# Shaping a minibinder against a Vibrio outer membrane barrel

The target was a TIGR04219 family outer membrane beta-barrel protein from Vibrio.

Target sequence: MSWLTAVSVLLFSSSALANSIRTTVGADAWFGDTKIDEQRRDHATGPNLFVAIEHDQPYLPYASLRYTSIDADYAGFDKYDFSLYYRLLEREHMLFDAGVSLTKYSDSHYRTSISPQPSYSFNELTFNWYAYAELSIPNTDFDIIGQFDFGNSKDIKRADVLAGVKYQASDSVAIRAGYRVVDLEFDDLANETPEISESLIFVDGFFVGAEFRF

Starting binder sequence: GKYEKEYEKVYSKLEELKRKIDKTIAELYEKLKNGEEINEEDEDKYIKLTGVSGLVALVQIAMEMLDKDDKDVVFLGAFFLHIFTFLFDRILTR

The two are predicted to dock like this:
């Protein structure tokens, strides 16, 4: 089989897959409050954007990409989550998804609370366990949602957890609101500040946004 | 069993907490409705307590799911209970 034939098969296969694809896109505003090294500091509003792809191909996982950005004085980051997951439970009023994610942190900063308050950056690629669930409230247009990303490795403990409610305004549009926590613990980030044995970056707050399903 | 007694204890404590929170919310709402002056601290308290009241209700729903005869419902109840209790702890200890 020539490479031209192989490329042609991939292109036709991609077209067939595209015809069965269901896409969800979403955008939230996240009102994050920072807690740095156990001390509440400042806050910032940042975007959360995502796209999720579902399809009818057997054995292949669904995929999603999420982008989160927060930029406060004491901490900030761009966070890219790429998730691969399976729908393990799907019934009339319930669904549960589980899988894995890869997270990239970039354009980051963490400012210590100890004079002269030096700043550090981190640029990490982490592997995480991913889970998501929806529970539809019978006889209403409301769903309860929960999402849980976490990992624990030698130098970094991390959790990204949210819970909330979705209102199904139509078959294609949902409004979402809830509370999200991003919790990062680094062993060796502020190594030039010996009073800090672990760097603790905790951002939590309400979010509100919308989803569109095609 | 012992699990059932602890379930009822936690559930009733959550009901008591929710009643206290909702009473405070209602008092703040009556100030707003009657045109009384509400400072920025009371506005923040109203918003936060309304969120906490909602979260307590969600925890109670998750606990009720654990008491069902459907193993999928019990599993999702445990999943949501785990998430809601993490968030509940964070909000209450701010």
């Amino acid at each position: 089989m020539s490479w031209l034939t192989a490329v042609s098969v991939l292109l036709f296969s991609s077209s067939a897959l595209a015809n069965s694809i269901r896409t969800t896109v979403g955008a939230d505003a996240w009102f994050g409050d920072t807690k740095i090294d156990e001390q509440r500091r400042d806050h910032a509003t940042g975007p959360n954007l995502f796209v999720a792809i579902e399809h009818d191909q057997p054995y292949l996982p669904y995929a999603s990409l999420r982008y989160t950005s927060i930029d406060a004085d004491y901490a900030g980051f761009d966070k890219y989550d790429f998730s691969l997951y399976y729908r393990l439970l799907e019934r009339e009023h319930m669904l549960f998804d589980a899988g894995v994610s890869l997270t990239k942190y970039s354009d980051s900063h963490y400012r210590t609370s100890i004079s002269p308050q030096p700043s550090y950056s981190f640029n990490e690629l982490t592997f995480n366990w991913y889970a998501y669930a929806e529970l539809s409230i019978p006889n209403t247009d409301f769903d309860i949602i929960g999402q849980f990303d976490f990992g624990n490795s030698k130098d970094i403990k991390r959790a990204d957890v949210l819970a909330g409610v979705k209102y199904q305004a139509s078959d294609s549009v949902a409004i979402r609101a809830g509370y999200r926590v991003v919790d990062l613990e680094f062993d060796d980030l502020a190594n030039e500040t010996p009073e800090i044995s672990e760097s603790l970056i905790f951002v939590d707050g309400f979010f509100v946004g919308a989803e569109f399903r095609f | 069993g012992k699990y059932e007694k602890e379930y009822e204890k936690v559930y009733s404590k959550l009901e008591e907490l929710k009643r206290k929170i909702d009473k405070t919310i209602a008092e703040l709402y009556e100030k707003l409705k009657n045109g009384e002056e509400i400072n920025e601290e009371d506005e923040d308290k109203y918003i936060k307590l309304t969120g906490v009241s909602g979260l307590v209700a969600l925890v109670q729903i998750a606990m009720e799911m654990l008491d069902k005869d459907d193993k999928d419902v019990v599993f999702l109840g445990a999943f949501f209970l785990h998430i809601f209790t993490f968030l509940f702890d964070r909000i209450l200890t701010r």

Nothing was measured in a laboratory: all structures and effects on binding were predicted by a model.

## The third helix and the barrel wall

The first variant changed binder Leu76 to Phe, and it was inferior by the score. On the third helix, leucine had rested against target Leu89, Met94 and Phe96. The ring kept those partners and added Leu95, but binder Phe80 lost target Glu134, so the extra bulk may have disturbed neighbouring packing.

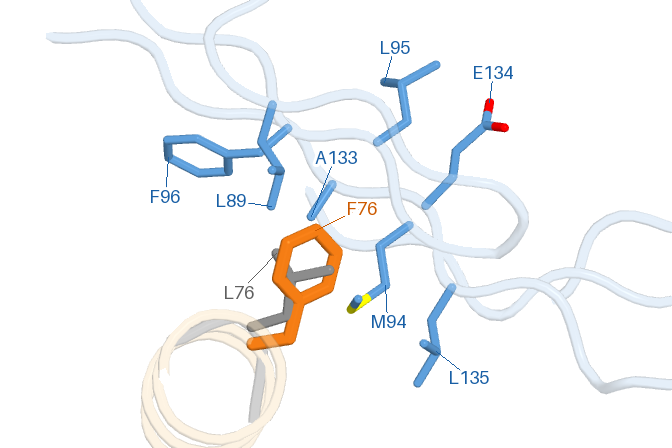
Binder Leu76 to Phe, with the old side chain gray, the new one orange, and target residues including Leu89, Met94 and Phe96 blue. Each close-up shows one of several predicted models, with close polar atoms joined by dashes; the description keeps to bonds found in a majority of the models.

Binder Phe79 to Arg proved far inferior. Phenylalanine had covered target Phe96, Ala131, Tyr132, Ala133 and Gly146, whereas the variant could not be placed reliably. A charge was probably unwelcome on so nonpolar a patch.

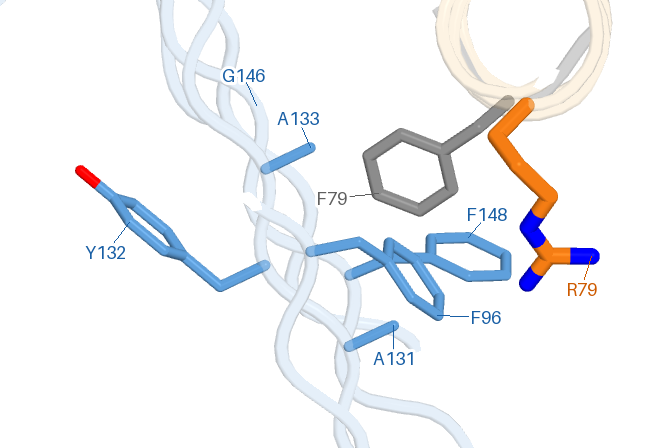
Binder Phe79 to Arg, overlaid on the earlier pose beside target Phe96, Ala131 and Ala133.

Pairing binder Leu58 to Trp with Arg90 to Met gave an inferior variant. On the second helix, tryptophan kept target Ile144 and added Val165; on the third, methionine kept target Phe202 and added Val181. These gains did not explain the decline, and neither mutation could be blamed alone.

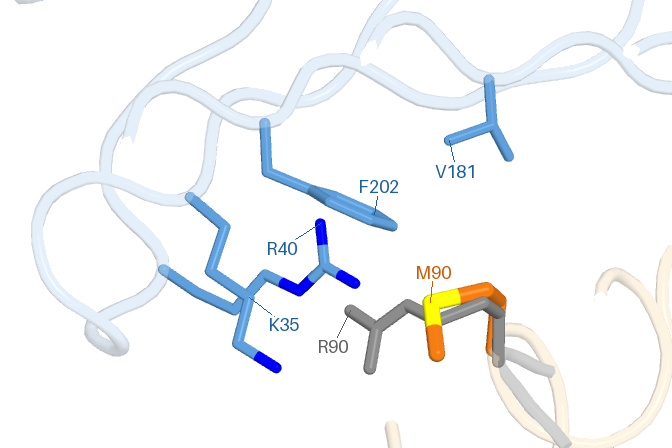
Binder Arg90 to Met near target Lys35, Arg40, Val181 and Phe202.

Next came binder Phe80 to Trp with Arg90 to Leu, far inferior by the score. Phe80 had nestled among target Ala133, Glu134, Leu135, Ile144 and Ile145, and Arg90 had met target Phe202. No dependable arrangement emerged; crowding by the larger ring or loss of the charge could have contributed.

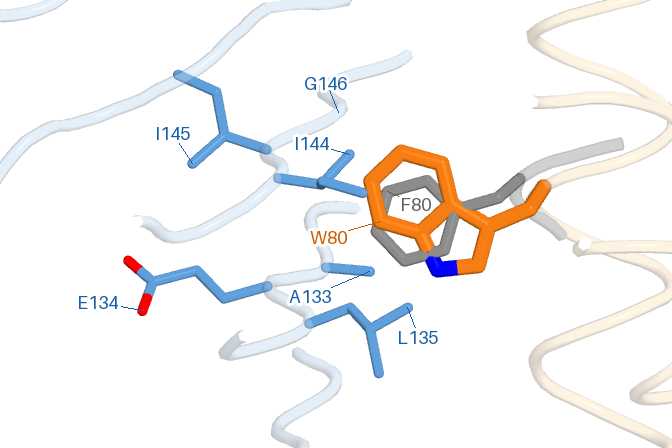
Binder Phe80 to Trp among target Ala133, Leu135 and Ile144.

With binder Asp72 to Ser, Leu76 to Phe and Phe79 to His together, the result was far inferior. The mutations removed the charge that had paired with target Arg91, added bulk beside target Met94, and put a polar ring where Phe79 had met target Phe96. Any new contacts were too uncertain to read.

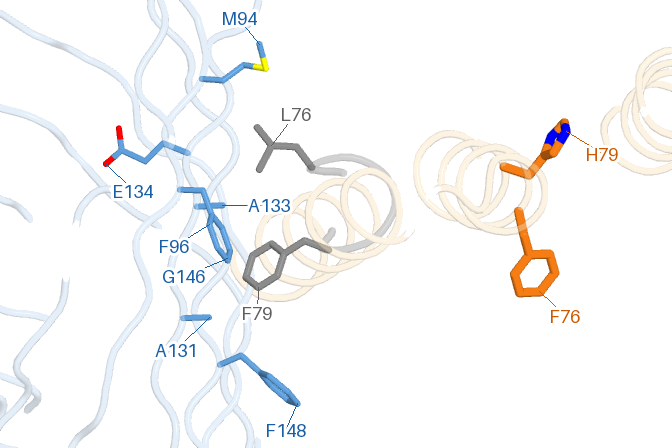
Binder Leu76 to Phe and Phe79 to His, overlaid on the earlier pose near target Met94, Phe96 and Ala133.

Binder Phe84 to Met, Leu87 to Asp and Arg94 to Leu also came out far inferior, with no trustworthy placement. Phe84 and Leu87 had shared target Ala163, while the terminal Arg94 had formed salt bridges with target Asp33 and Asp204. Burying an acid and giving up those bridges were both plausible costs.

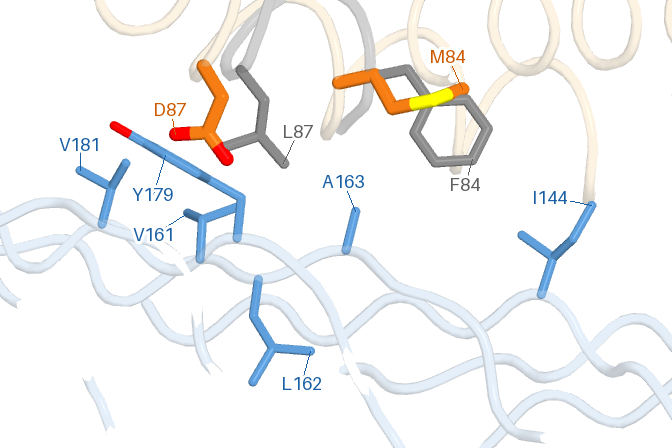
Binder Leu87 to Asp and Phe84 to Met, overlaid on the earlier pose near target Ala163 and Val181.

The score rated binder Phe80 to Trp plus His82 to Tyr inferior. The original rings had lain against target Leu135 and Phe148, respectively. Their larger replacements may have fitted poorly, though the geometry was too doubtful to show it.

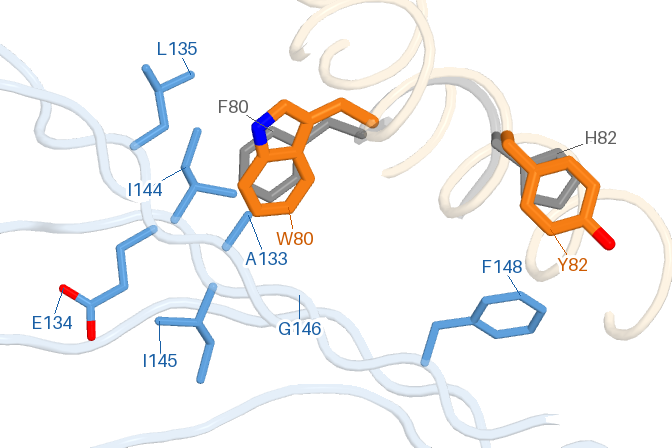
Binder Phe80 to Trp and His82 to Tyr beside target Leu135, Ile144 and Phe148.

On its own, binder Leu87 to His was inferior. Leucine had touched target Ala163 and Val181, and with histidine the binder's position became uncertain. That suggested a preference for a nonpolar side chain here.

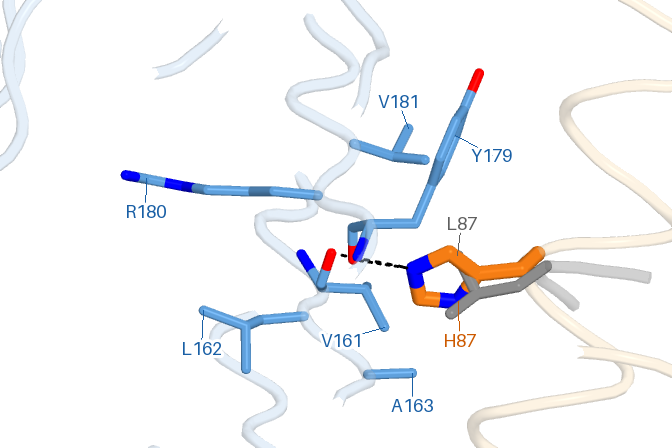
Binder Leu87 to His near target Val161, Ala163 and Val181.

Changing binder Phe79 to Leu left the design far inferior, without a convincing fit. Leucine was still hydrophobic, so the patch around target Phe96, Ala131 and Ala133 seemed to favor the reach and flat face of a phenyl ring. The starting sequence remained the working design.

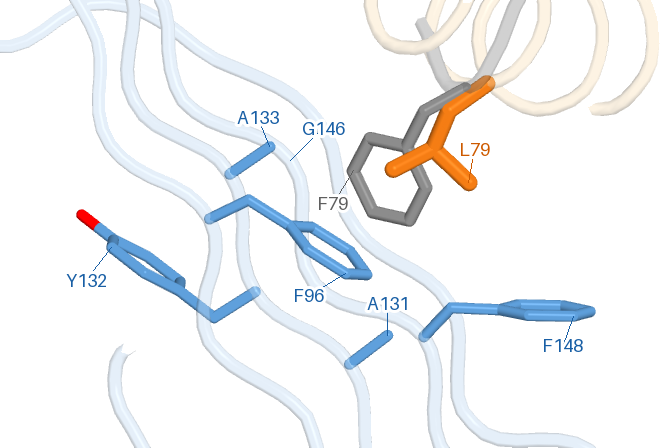
Binder Phe79 to Leu beside target Phe96, Ala131 and Ala133.

## The interface margins and the scaffold behind them

Binder Gly35 to Ala with Asp44 to Ser was superior by the score and became the working design. Neither position, in a loop and the second helix respectively, held a lasting target contact before or after. Binder Arg94 lost a like-charge encounter with target Arg40, which may have helped, but the contacts offered no direct explanation.

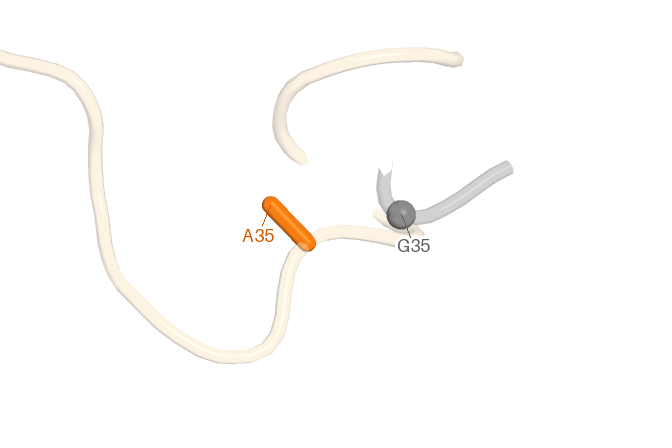
Binder Gly35 to Ala, with no target residue close enough to be drawn.

Binder Glu41 to Asp with Leu87 to Phe scored about level and was not kept. Position 41, on the second helix, engaged the target in neither form. Phe87 retained leucine's partners, now target Val161, Leu162, Ala163 and Val181, and added Tyr179. Changes elsewhere may have cancelled out: binder Ile91 gained target Val181, for example, while binder Leu58 lost target Ile144.

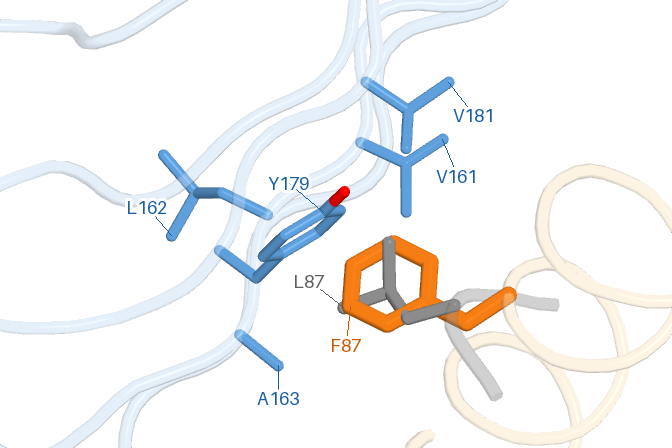
Binder Leu87 to Phe among target Val161, Ala163, Tyr179 and Val181.

A variant carrying binder Asp70 to Gln, His82 to Val and Arg94 to Leu was far inferior, and its placement was unresolved. Asp70, in a loop, had formed a salt bridge with target Arg91, and His82 had leaned on target Phe148. Arg94 by then only grazed target Arg40. Losing the bridge was one possible cause, but it was not tested alone.

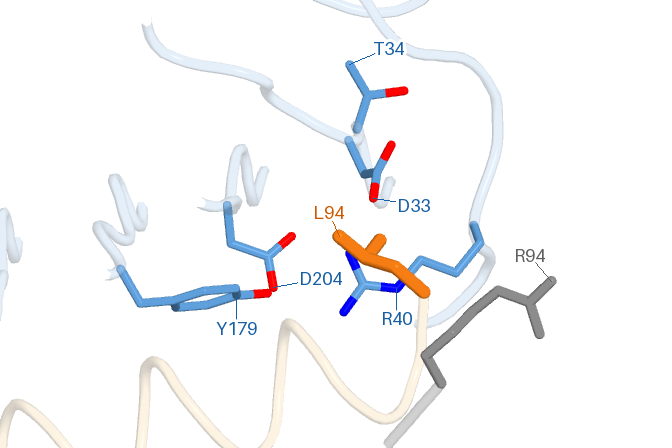
Binder Arg94 to Leu, overlaid on the earlier pose near target Asp33, Arg40 and Asp204.

Binder Glu16 to Ser left the score essentially unchanged and was not adopted. Neither side chain at this first-helix position made a persistent contact with the target.

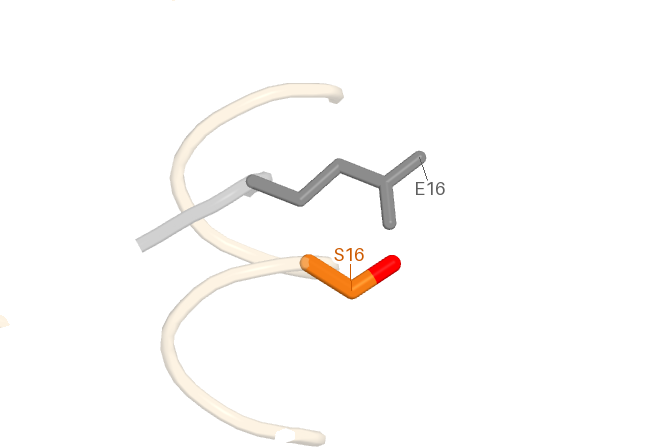
Binder Glu16 to Ser, with no target residue within drawing range.

## The face formed by the second and third helices

Together, binder Asp72 to Gly, Phe79 to Ile and Phe80 to Ile were far superior, and all entered the working design. Gly72 gave up the salt bridge to target Arg91 and merely brushed that region. Of the rings' former partners, Ile79 kept only target Phe96, and Ile80 kept target Ala133 and Leu135.

The binder also shifted. Its His82 left target Phe148, while its Lys48 gained salt bridges to target Asp33 and Asp204, despite approaching the positive Arg40. Smaller side chains may have allowed a better overall seating, although no single mutation could take the credit.

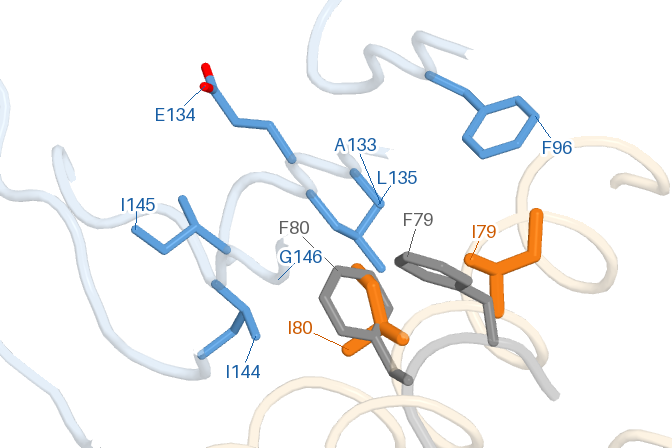
Binder Phe80 to Ile and Phe79 to Ile near target Phe96, Ala133 and Leu135.

Binder Gly51 to His was far inferior to this new working design. Glycine, on the second helix, had just skimmed target Phe206, and histidine yielded no reliable arrangement. There was probably too little room for a ring.

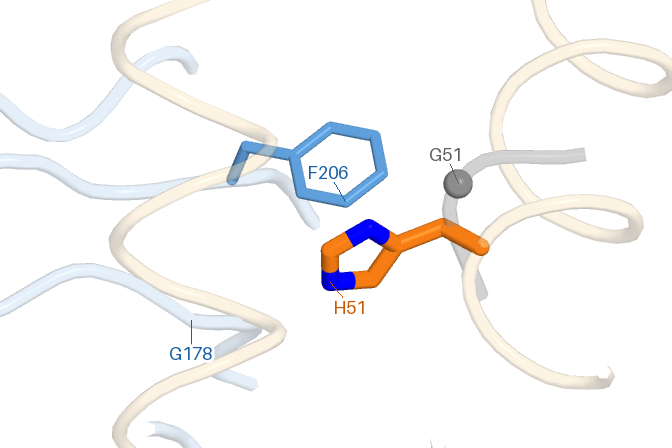
Binder Gly51 to His, overlaid on the earlier pose beside target Gly178 and Phe206.

Returning binder Ile79 to Phe gave a far superior variant, which was carried forward. Where isoleucine had reached only target Phe96, the ring also covered Ala131, Ala133 and Phe148. The second helix adjusted too, with binder Leu55 gaining target Gly164 and binder Val59 gaining target Ile144. The earlier triple mutation had therefore probably succeeded despite its isoleucine at 79.

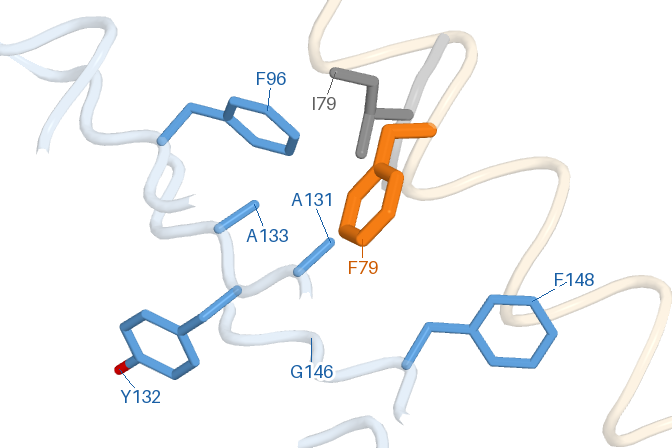
Binder Ile79 to Phe among target Phe96, Ala131, Ala133 and Phe148.

Binder Val59 to Phe, Phe75 to Met and Phe86 to Met were jointly far inferior by the score. Val59 had contacted target Ile144, Phe75 target Phe96, and Phe86 target Ala159 and Val161. With the variant's position in doubt, crowding at 59 could not be distinguished from the loss of either ring.

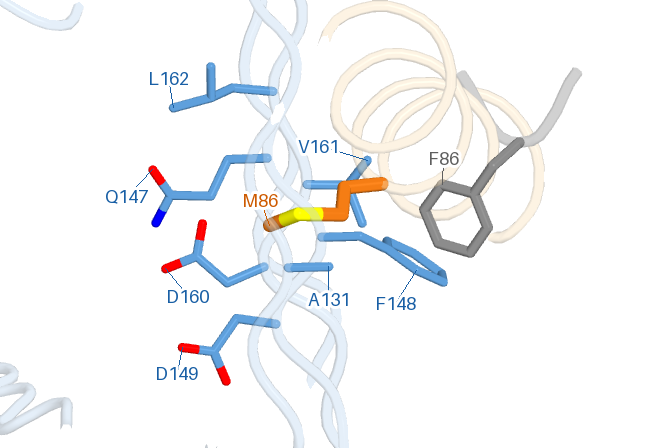
Binder Phe86 to Met, overlaid on the earlier pose near target Phe148 and Val161.

## The whole interface

The best design carried Gly35 to Ala, Asp44 to Ser, Asp72 to Gly and Phe80 to Ile, with Phe79 restored. It was far superior to the start by the score, and its interface was predicted with confidence.

Final binder sequence: GKYEKEYEKVYSKLEELKRKIDKTIAELYEKLKNAEEINEEDESKYIKLTGVSGLVALVQIAMEMLDKDDKGVVFLGAFILHIFTFLFDRILTR

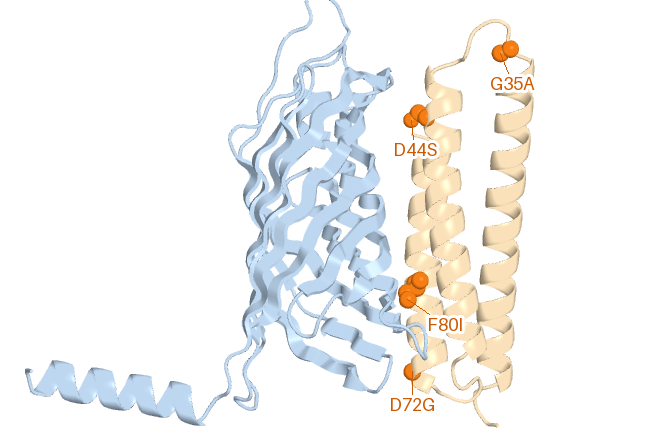
The final complex, with the target pale blue, the binder pale orange, and side chains that differ from the start as orange spheres.

The predictions favored a broad hydrophobic face laid across the target's strands. The clearest preference was phenylalanine at binder position 79, spanning target Phe96 and the nearby alanines. Around it, the binder did best with leucine at 76, a nonpolar residue at 87, where leucine and phenylalanine both seemed acceptable, and tiny glycine at 51. Its Gly72 and Ile80 were supported only as a pair, as were Ala35 and Ser44. Binder Leu55, Leu58, Val59, Phe75, Ile83 and Phe86 extended the modelled packing.

Complementary charges bordered that face: binder Lys48 with target Asp33 and Asp204, binder Asp70 with target Arg91, and binder Arg90 and Arg94 with target Asp183. The predictions argued against charged or polar replacements at binder positions 79 and 87, a smaller side chain at 79, and added bulk at 51, 76 and probably 80. They favored side chains sized to their patch of the barrel, since extra contacts alone did not ensure better predicted binding.